The binder covers a patch of helices, loops and a little strand on a response regulator receiver from Methylobacteriaceae, possibly one domain of a larger protein. This surface mixes aromatic rings with acidic side chains. The binder is a 70-residue miniprotein that meets it with two helices.

Target: MPVSALLNRRILVVEDDYFWADELRHGLEKAGAVVHGPVASVEAALDILDPAVAVDGAILDLGLRGARAYDVAERLIARRTPFVFVTGYDAGAIPEAYAAVPRFEKPVTFDTILRALSTLMPPA

Starting binder: SPEERFERAVELYKGLLRARLRRARAPGSKKSAAEAREEFARLARAVIGDLAERFGRPERAPRLVEEILQ

Co-folded model of the target and the binder:
């Protein structure tokens, strides 16, 4: 039986492409993760990131509507929650402040995303 | 190129759609084969339509859906 770095880890998914997000959720759950969301807005993501809710990692799509997409990234950094960016088809440059955060431009496979997130998480 | 990116996205989403159909038709599923196929057709139309629109190519969706449903 394979051991996964994602087993029983609580992963927040922020993405507005509902089908892609639901398929990503399925892949994460198949790897043994507990998925928070998927949510399609900054406000919903910040609601989940309430201090009482445990989140071990996150996948953050920067194609969200509104100017506040990086508010989620700042909250994740403040919580020391590892995360990766997934960017849309017309995404601009990511600010230098986030240069250390892995970034994947769509189209990207779920395996690529899951491996990157696994690498960022300490062993269980 | 933009066209290559669109083609890669279409192939990815086709794969995701087909995986969804396989799960809906797996042994132990409560849905009939006909029910699973009808739901798949509705899903494919919605998903591929949205994808094509996101790439600024909405006119491409009908033929892509036709190919997926064959």
């Amino acid at each position: 039986m394979p051991v996964s770095a994602l087993l029983n880890r609580r992963i927040l998914v922020v993405e507005d492409d509902y089908f892609w997000a639901d398929e990503l959720r399925h892949g994460l759950e198949k790897a043994g993760a507990v998925v928070h969301g998927p949510v399609a807005s900054v406000e919903a993501a910040l609601d989940i990131l309430d201090p009482a809710v445990a989140v071990d990692g996150a996948i953050l799509d920067l194609g969200l509507r509104g100017a506040r997409a990086y508010d989620v990234a700042e909250r994740l950094i403040a919580r020391r929650t590892p995360f990766v960016f997934v960017t849309g088809y017309d995404a601009g440059a990511i600010p230098e402040a986030y240069a250390a955060v892995p970034r994947f431009e769509k189209p990207v496979t779920f395996d690529t995303i899951l491996r990157a997130l696994s690498t960022l998480m300490p062993p269980a | 190129s933009p066209e290559e990116r669109f083609e890669r996205a279409v192939e990815l989403y086709k794969g995701l759609l087909r995986a969804r159909l396989r799960r809906a038709r797996a042994p132990g599923s409560k849905k009939s084969a006909a029910e699973a196929r009808e739901e798949f057709a509705r899903l494919a139309r919605a998903v591929i339509g949205d994808l094509a629109e996101r790439f600024g190519r909405p006119e491409r969706a009908p033929r892509l859906v036709e190919e997926i449903l064959q």

Every structure and binding effect here is computed rather than measured. Each variant makes one swap in the reference, the best design up to that point.

## Valine 47 to alanine

How does swapping valine 47 to alanine affect the binder's recognition of the target?

Prediction: Recognition improves. From the second helix, Ala47 packs against the target's Phe19 just as valine did, while binder Arg20 loses its contact with that ring. A smaller side chain may let the ring settle more comfortably. This variant becomes the reference.

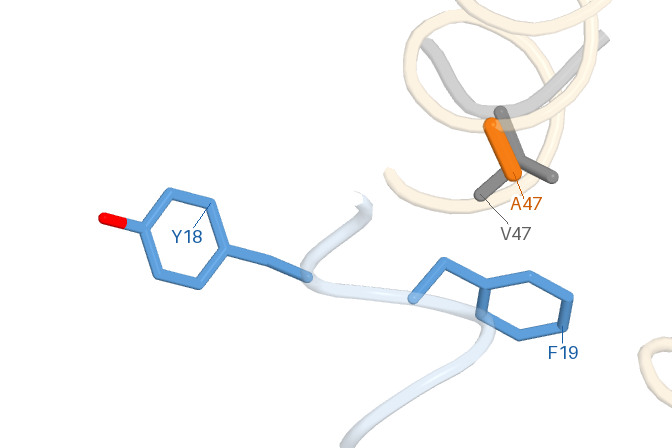
Valine 47 to alanine near target Tyr18 and Phe19, with the old side chain gray, the new one orange and target residues blue. These views use one predicted model apiece and draw its polar contacts as dashes; the discussion ignores those that don't recur across predictions.

## Leucine 12 to isoleucine

Is binding worse or better with leucine 12 changed to isoleucine?

Prediction: Worse. Either side chain rests on the target's Pro107 from the first helix, so the contacts do not explain the drop. Isoleucine branches closer to the backbone and may suit the helix less well. Leu12 stays.

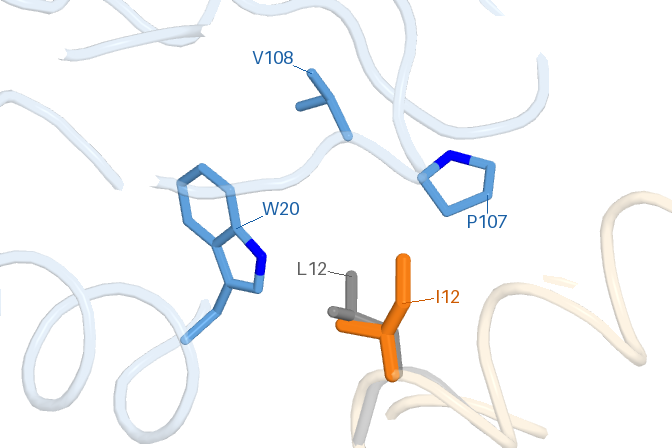
Leucine 12 to isoleucine beside target Trp20, Pro107 and Val108.

## Arginine 20 to leucine

Does the arginine 20 to leucine variant gain or lose affinity?

Prediction: It loses a great deal. Arg20, on the first helix, forms salt bridges with the target's Asp22 and Glu23. Leucine cannot pair with either acid, which probably explains why the variant finds no reliable placement on the target. The swap is dropped.

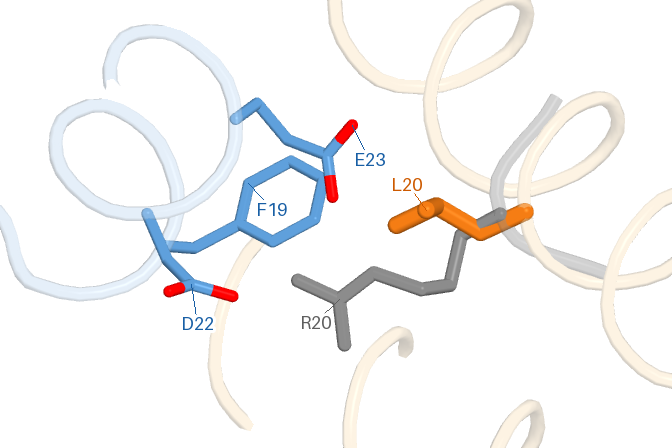
Arginine 20 to leucine, overlaid on the reference pose, with target Phe19, Asp22 and Glu23.

## Arginine 54 to methionine

Does swapping arginine 54 to methionine tend to improve or spoil binding?

Prediction: It tends to spoil it. Arg54, on the second helix, makes a salt bridge and a backbone hydrogen bond with the target's Asp16, and leans on its Asp17. Methionine touches target Asp17 and Tyr89 but forms neither bond. Binder Asp50 no longer sits close to the like-charged Asp17, yet that relief seems too little compensation. Arg54 stays.

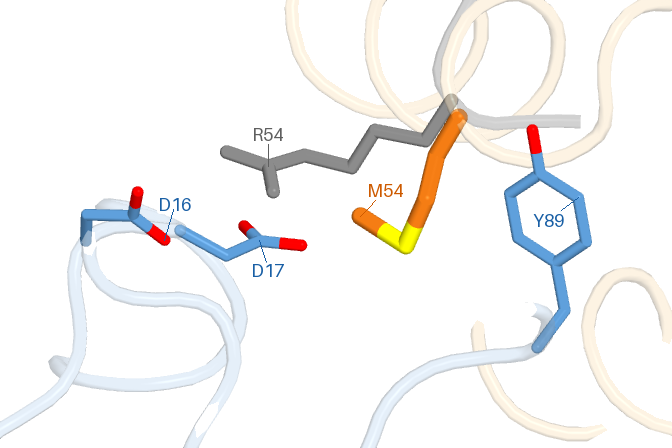
Arginine 54 to methionine with target Asp16, Asp17 and Tyr89.

## Arginine 8 to leucine

What happens to affinity when arginine 8 is changed to leucine?

Prediction: Affinity falls. Arginine and leucine alike only graze the target's Pro107 from the first helix. The greasier side chain gains no real packing, and the contacts offer no clear cause for the loss. The reference stands.

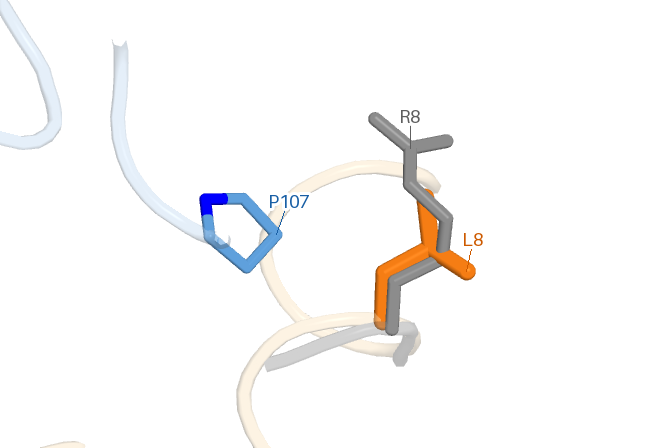
Arginine 8 to leucine near target Pro107.

## Arginine 20 to tyrosine

What does swapping arginine 20 to tyrosine do to recognition of the target?

Prediction: Recognition suffers badly, and no convincing bound arrangement emerges. Tyrosine can donate a hydrogen bond but, like leucine, has no charge to replace the salt bridges with the target's Asp22 and Glu23. Both results suggest that this position needs a positive charge. Arg20 is kept.

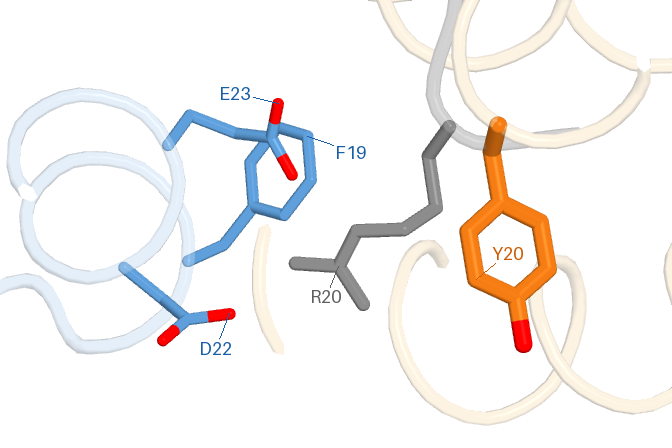
Arginine 20 to tyrosine, overlaid on the reference pose, with target Phe19, Asp22 and Glu23.

## Alanine 47 to tryptophan

Is binding worse or better with alanine 47 changed to tryptophan?

Prediction: Much worse. Alanine sits against the target's Phe19, whereas with tryptophan the binder cannot be placed with any certainty. The likely cause is crowding, which agrees with the earlier preference for alanine over valine. Ala47 stays.

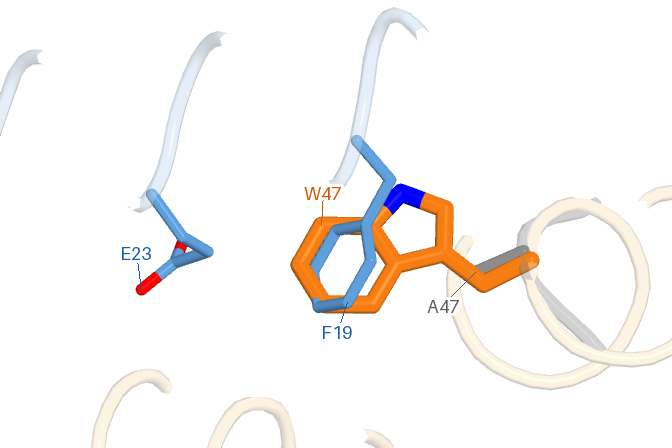
Alanine 47 to tryptophan, overlaid on the reference pose, with target Phe19 and Glu23.

## Phenylalanine 55 to tyrosine

Compared with the reference, does the phenylalanine 55 to tyrosine variant gain or lose affinity?

Prediction: It gains affinity. This second-helix ring still packs against the target's Tyr89, and binder Pro2 now joins it there, while binder Arg5 gives up a hydrogen bond to the backbone of target Lys106. The added hydroxyl shows no bond of its own to the target, so the benefit may come from a small repositioning around Tyr89. This variant becomes the reference.

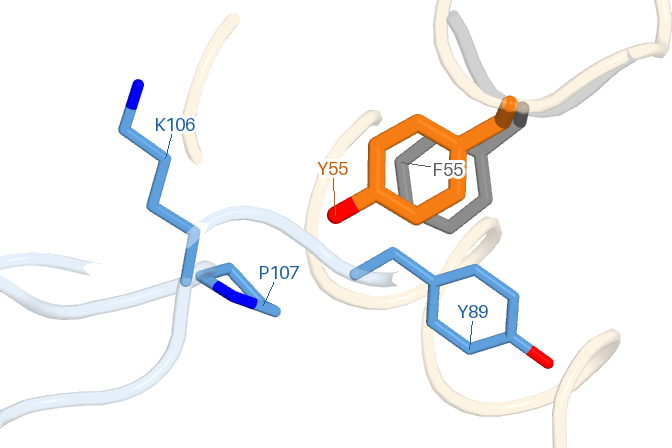
Phenylalanine 55 to tyrosine with target Tyr89, Lys106 and Pro107.

## Leucine 12 to phenylalanine

Would swapping leucine 12 to phenylalanine improve or spoil binding?

Prediction: It spoils it severely. The ring reaches beyond the target's Pro107 to its Trp20, Val108 and Thr109. However, binder Tyr13 loses target Trp20, and binder Leu16 trades target Phe110 for Trp20. The extra bulk seems to disturb its neighbours' fit, and with isoleucine also disfavored, shape appears to matter more than the extent of contact. Leu12 remains.

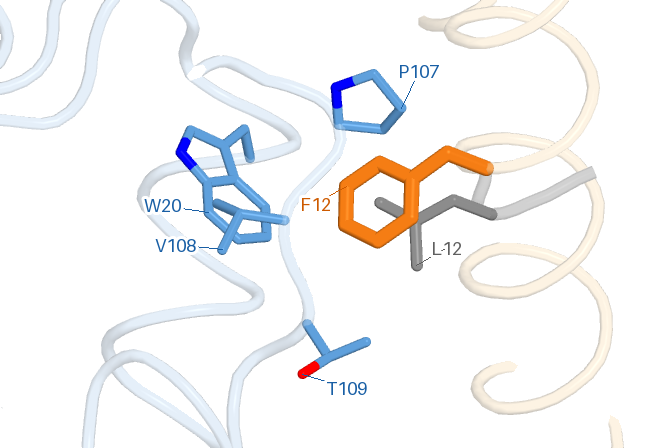
Leucine 12 to phenylalanine among target Trp20, Pro107, Val108 and Thr109.

## Arginine 23 to glutamine

What happens to affinity when arginine 23 is changed to glutamine?

Prediction: Affinity falls steeply. Arg23, on the first helix, forms a salt bridge with the target's Glu23 and both packs against and hydrogen-bonds to its His26. Glutamine merely brushes target Lys30, and binder Tyr13 loses touch with target Trp20. A shorter, neutral side chain apparently cannot do arginine's work, so the swap is dropped.

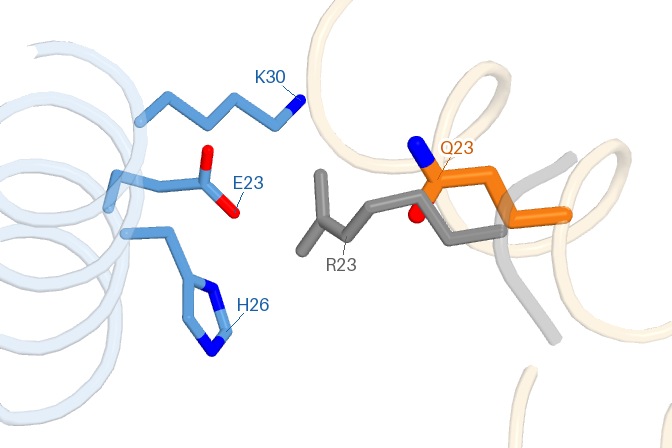
Arginine 23 to glutamine with target Glu23, His26 and Lys30.

## Arginine 8 to valine

How does swapping arginine 8 to valine affect recognition?

Prediction: Recognition looks essentially the same. Valine packs against the target's Pro107, which arginine only skims, but the closer contact brings no clear reward. Taken with the leucine variant, this suggests that a hydrophobic side chain offers little here. Arg8 stays.

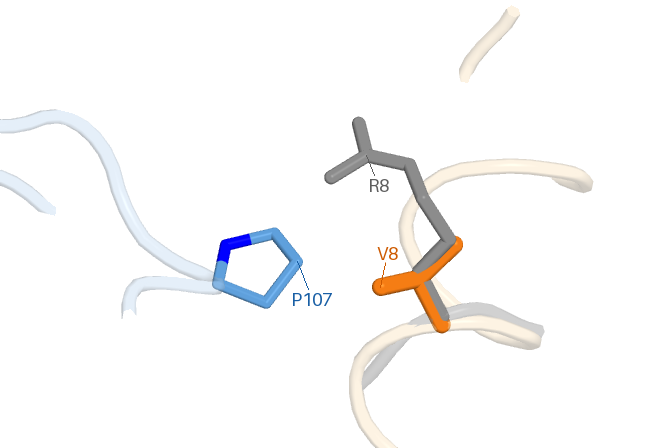
Arginine 8 to valine near target Pro107.

## Arginine 23 to serine

Is binding worse or better with arginine 23 changed to serine?

Prediction: Far worse. Serine holds no lasting contact with the target, probably being too short to reach its Glu23 and His26. Further along the helix, binder Tyr13 lets go of target Trp20, and binder Leu16 shifts from target Phe110 to Trp20. Arg23 may therefore help position the whole helix, and it is kept.

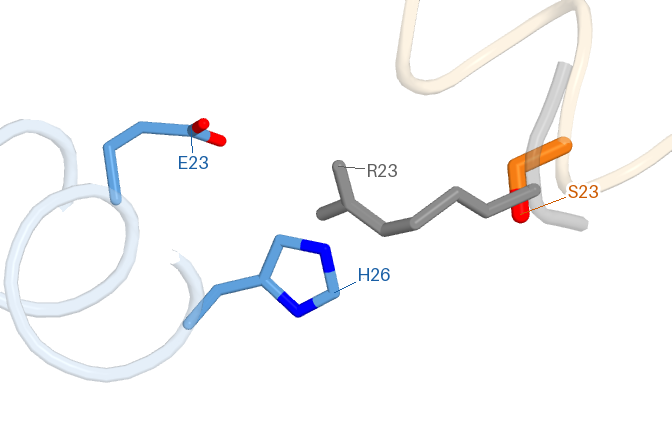
Arginine 23 to serine with target Glu23 and His26.

## Proline 2 to valine

Does the proline 2 to valine variant gain or lose affinity?

Prediction: Neither; affinity is roughly conserved. At the start of the first helix, both residues lie against the target's Tyr89, so either small nonpolar side chain seems adequate. The reference keeps Pro2.

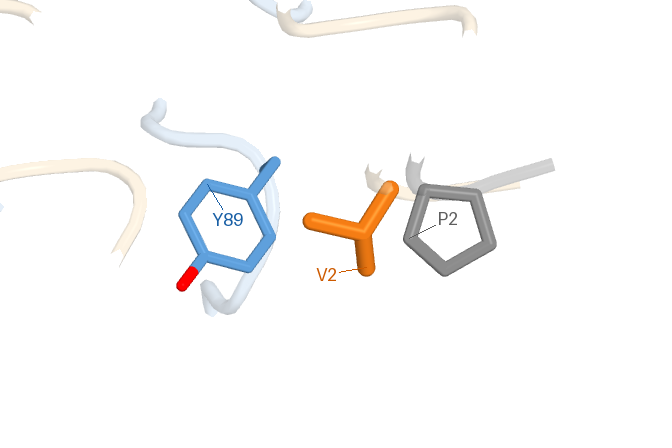
Proline 2 to valine beside target Tyr89.

## Leucine 43 to valine

Does swapping leucine 43 to valine tend to improve or spoil binding?

Prediction: It tends to improve it. Both side chains pack against the target's Phe19 from the second helix, so the contacts alone do not explain the gain. As at binder position 47, one turn away, less bulk may give the ring a better seat. This variant becomes the reference.

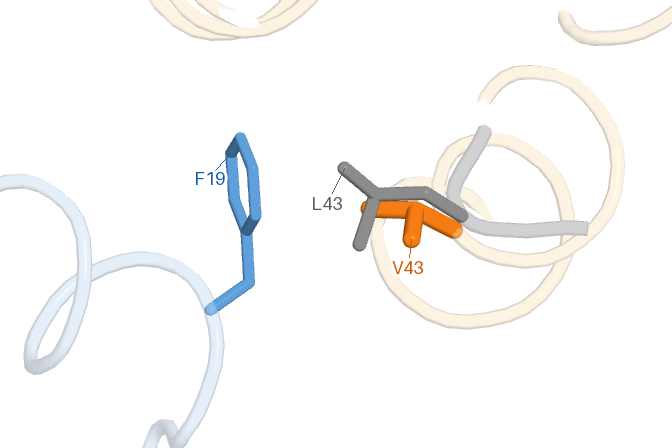
Leucine 43 to valine beside target Phe19.

## Arginine 23 to glutamate

What happens to affinity when arginine 23 is changed to glutamate?

Prediction: Affinity drops sharply. The salt bridge to the target's Glu23 and the hydrogen bond to its His26 vanish, leaving only glancing contact with target His26 and Lys30. Binder Leu16 picks up target Trp20 as binder Tyr13 loses it, and binder Arg20 regains target Phe19. Charge repulsion may contribute, but the neutral replacements also fare badly, so losing arginine's bonds is the likelier common cause. Arg23 stays.

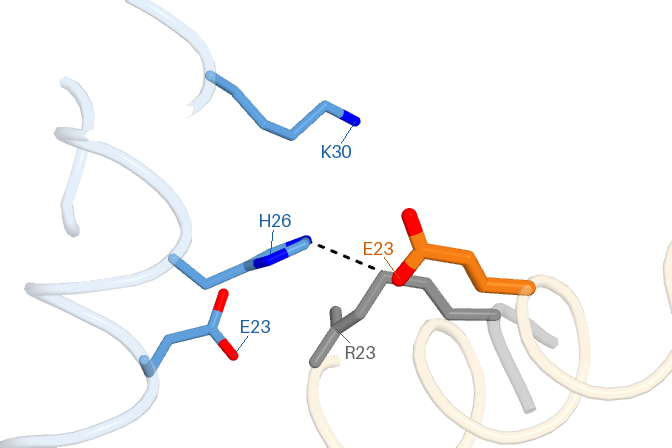
Arginine 23 to glutamate with target Glu23, His26 and Lys30.

## Leucine 16 to serine

What does swapping leucine 16 to serine do to recognition of the target?

Prediction: Recognition suffers greatly, and the model yields no dependable complex. Leu16, on the first helix, nestles against the target's Phe19, Glu23 and Phe110. Small, polar serine would probably leave a gap in this largely nonpolar centre of the interface. Leu16 is retained.

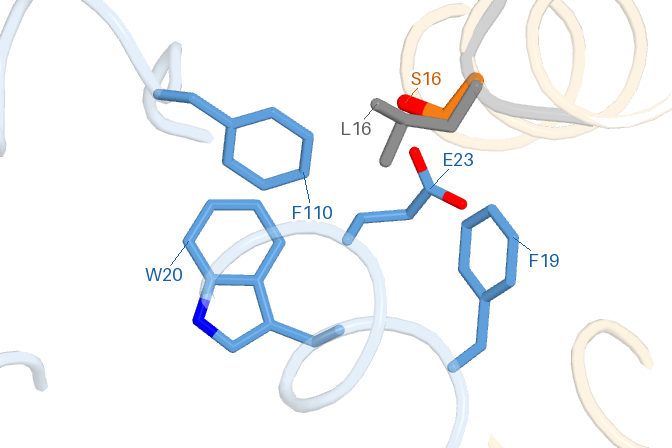
Leucine 16 to serine, overlaid on the reference pose, with target Phe19, Trp20, Glu23 and Phe110.

## The resulting design

The best design overall carries three swaps: valine 47 to alanine, phenylalanine 55 to tyrosine and leucine 43 to valine. It is predicted to bind far better than the starting binder, and its interface is modelled with confidence.

Final binder: SPEERFERAVELYKGLLRARLRRARAPGSKKSAAEAREEFARVARAAIGDLAERYGRPERAPRLVEEILQ

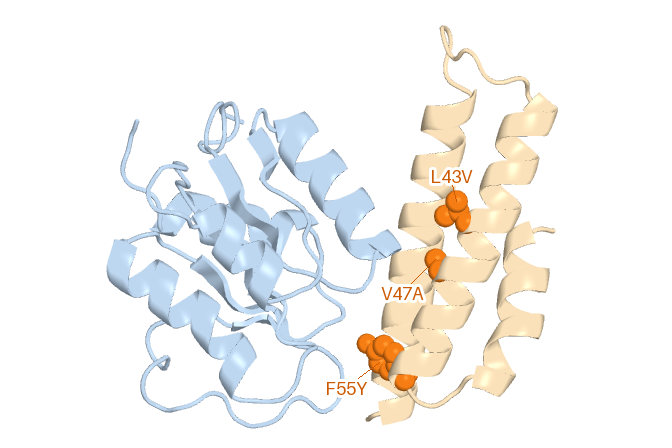
The whole final complex, with the target pale blue, the binder pale orange and the side chains that differ from the start as orange spheres.

## What this target wants

The predictions favor a close, uncrowded fit around the target's Phe19. Binder Tyr13, Leu16 and Leu17 meet it from the first helix, and the smaller Val43 and Ala47 from the second. They also favor leucine at binder position 12 against target Pro107, and tyrosine at binder position 55 against target Tyr89.

Around this core, the target's acids call for long, positive side chains: binder Arg20 for Asp22 and Glu23, binder Arg23 for Glu23 and neighbouring His26, and binder Arg54 for Asp16 and Asp17. Binder positions 2 and 8 accept valine with no predicted gain.

The changes to avoid, on these predictions, are removing any of those three arginines, putting large rings at binder positions 12 or 47, and making position 16 small and polar. Isoleucine at 12 and leucine at 8 are also disfavored, though less strongly.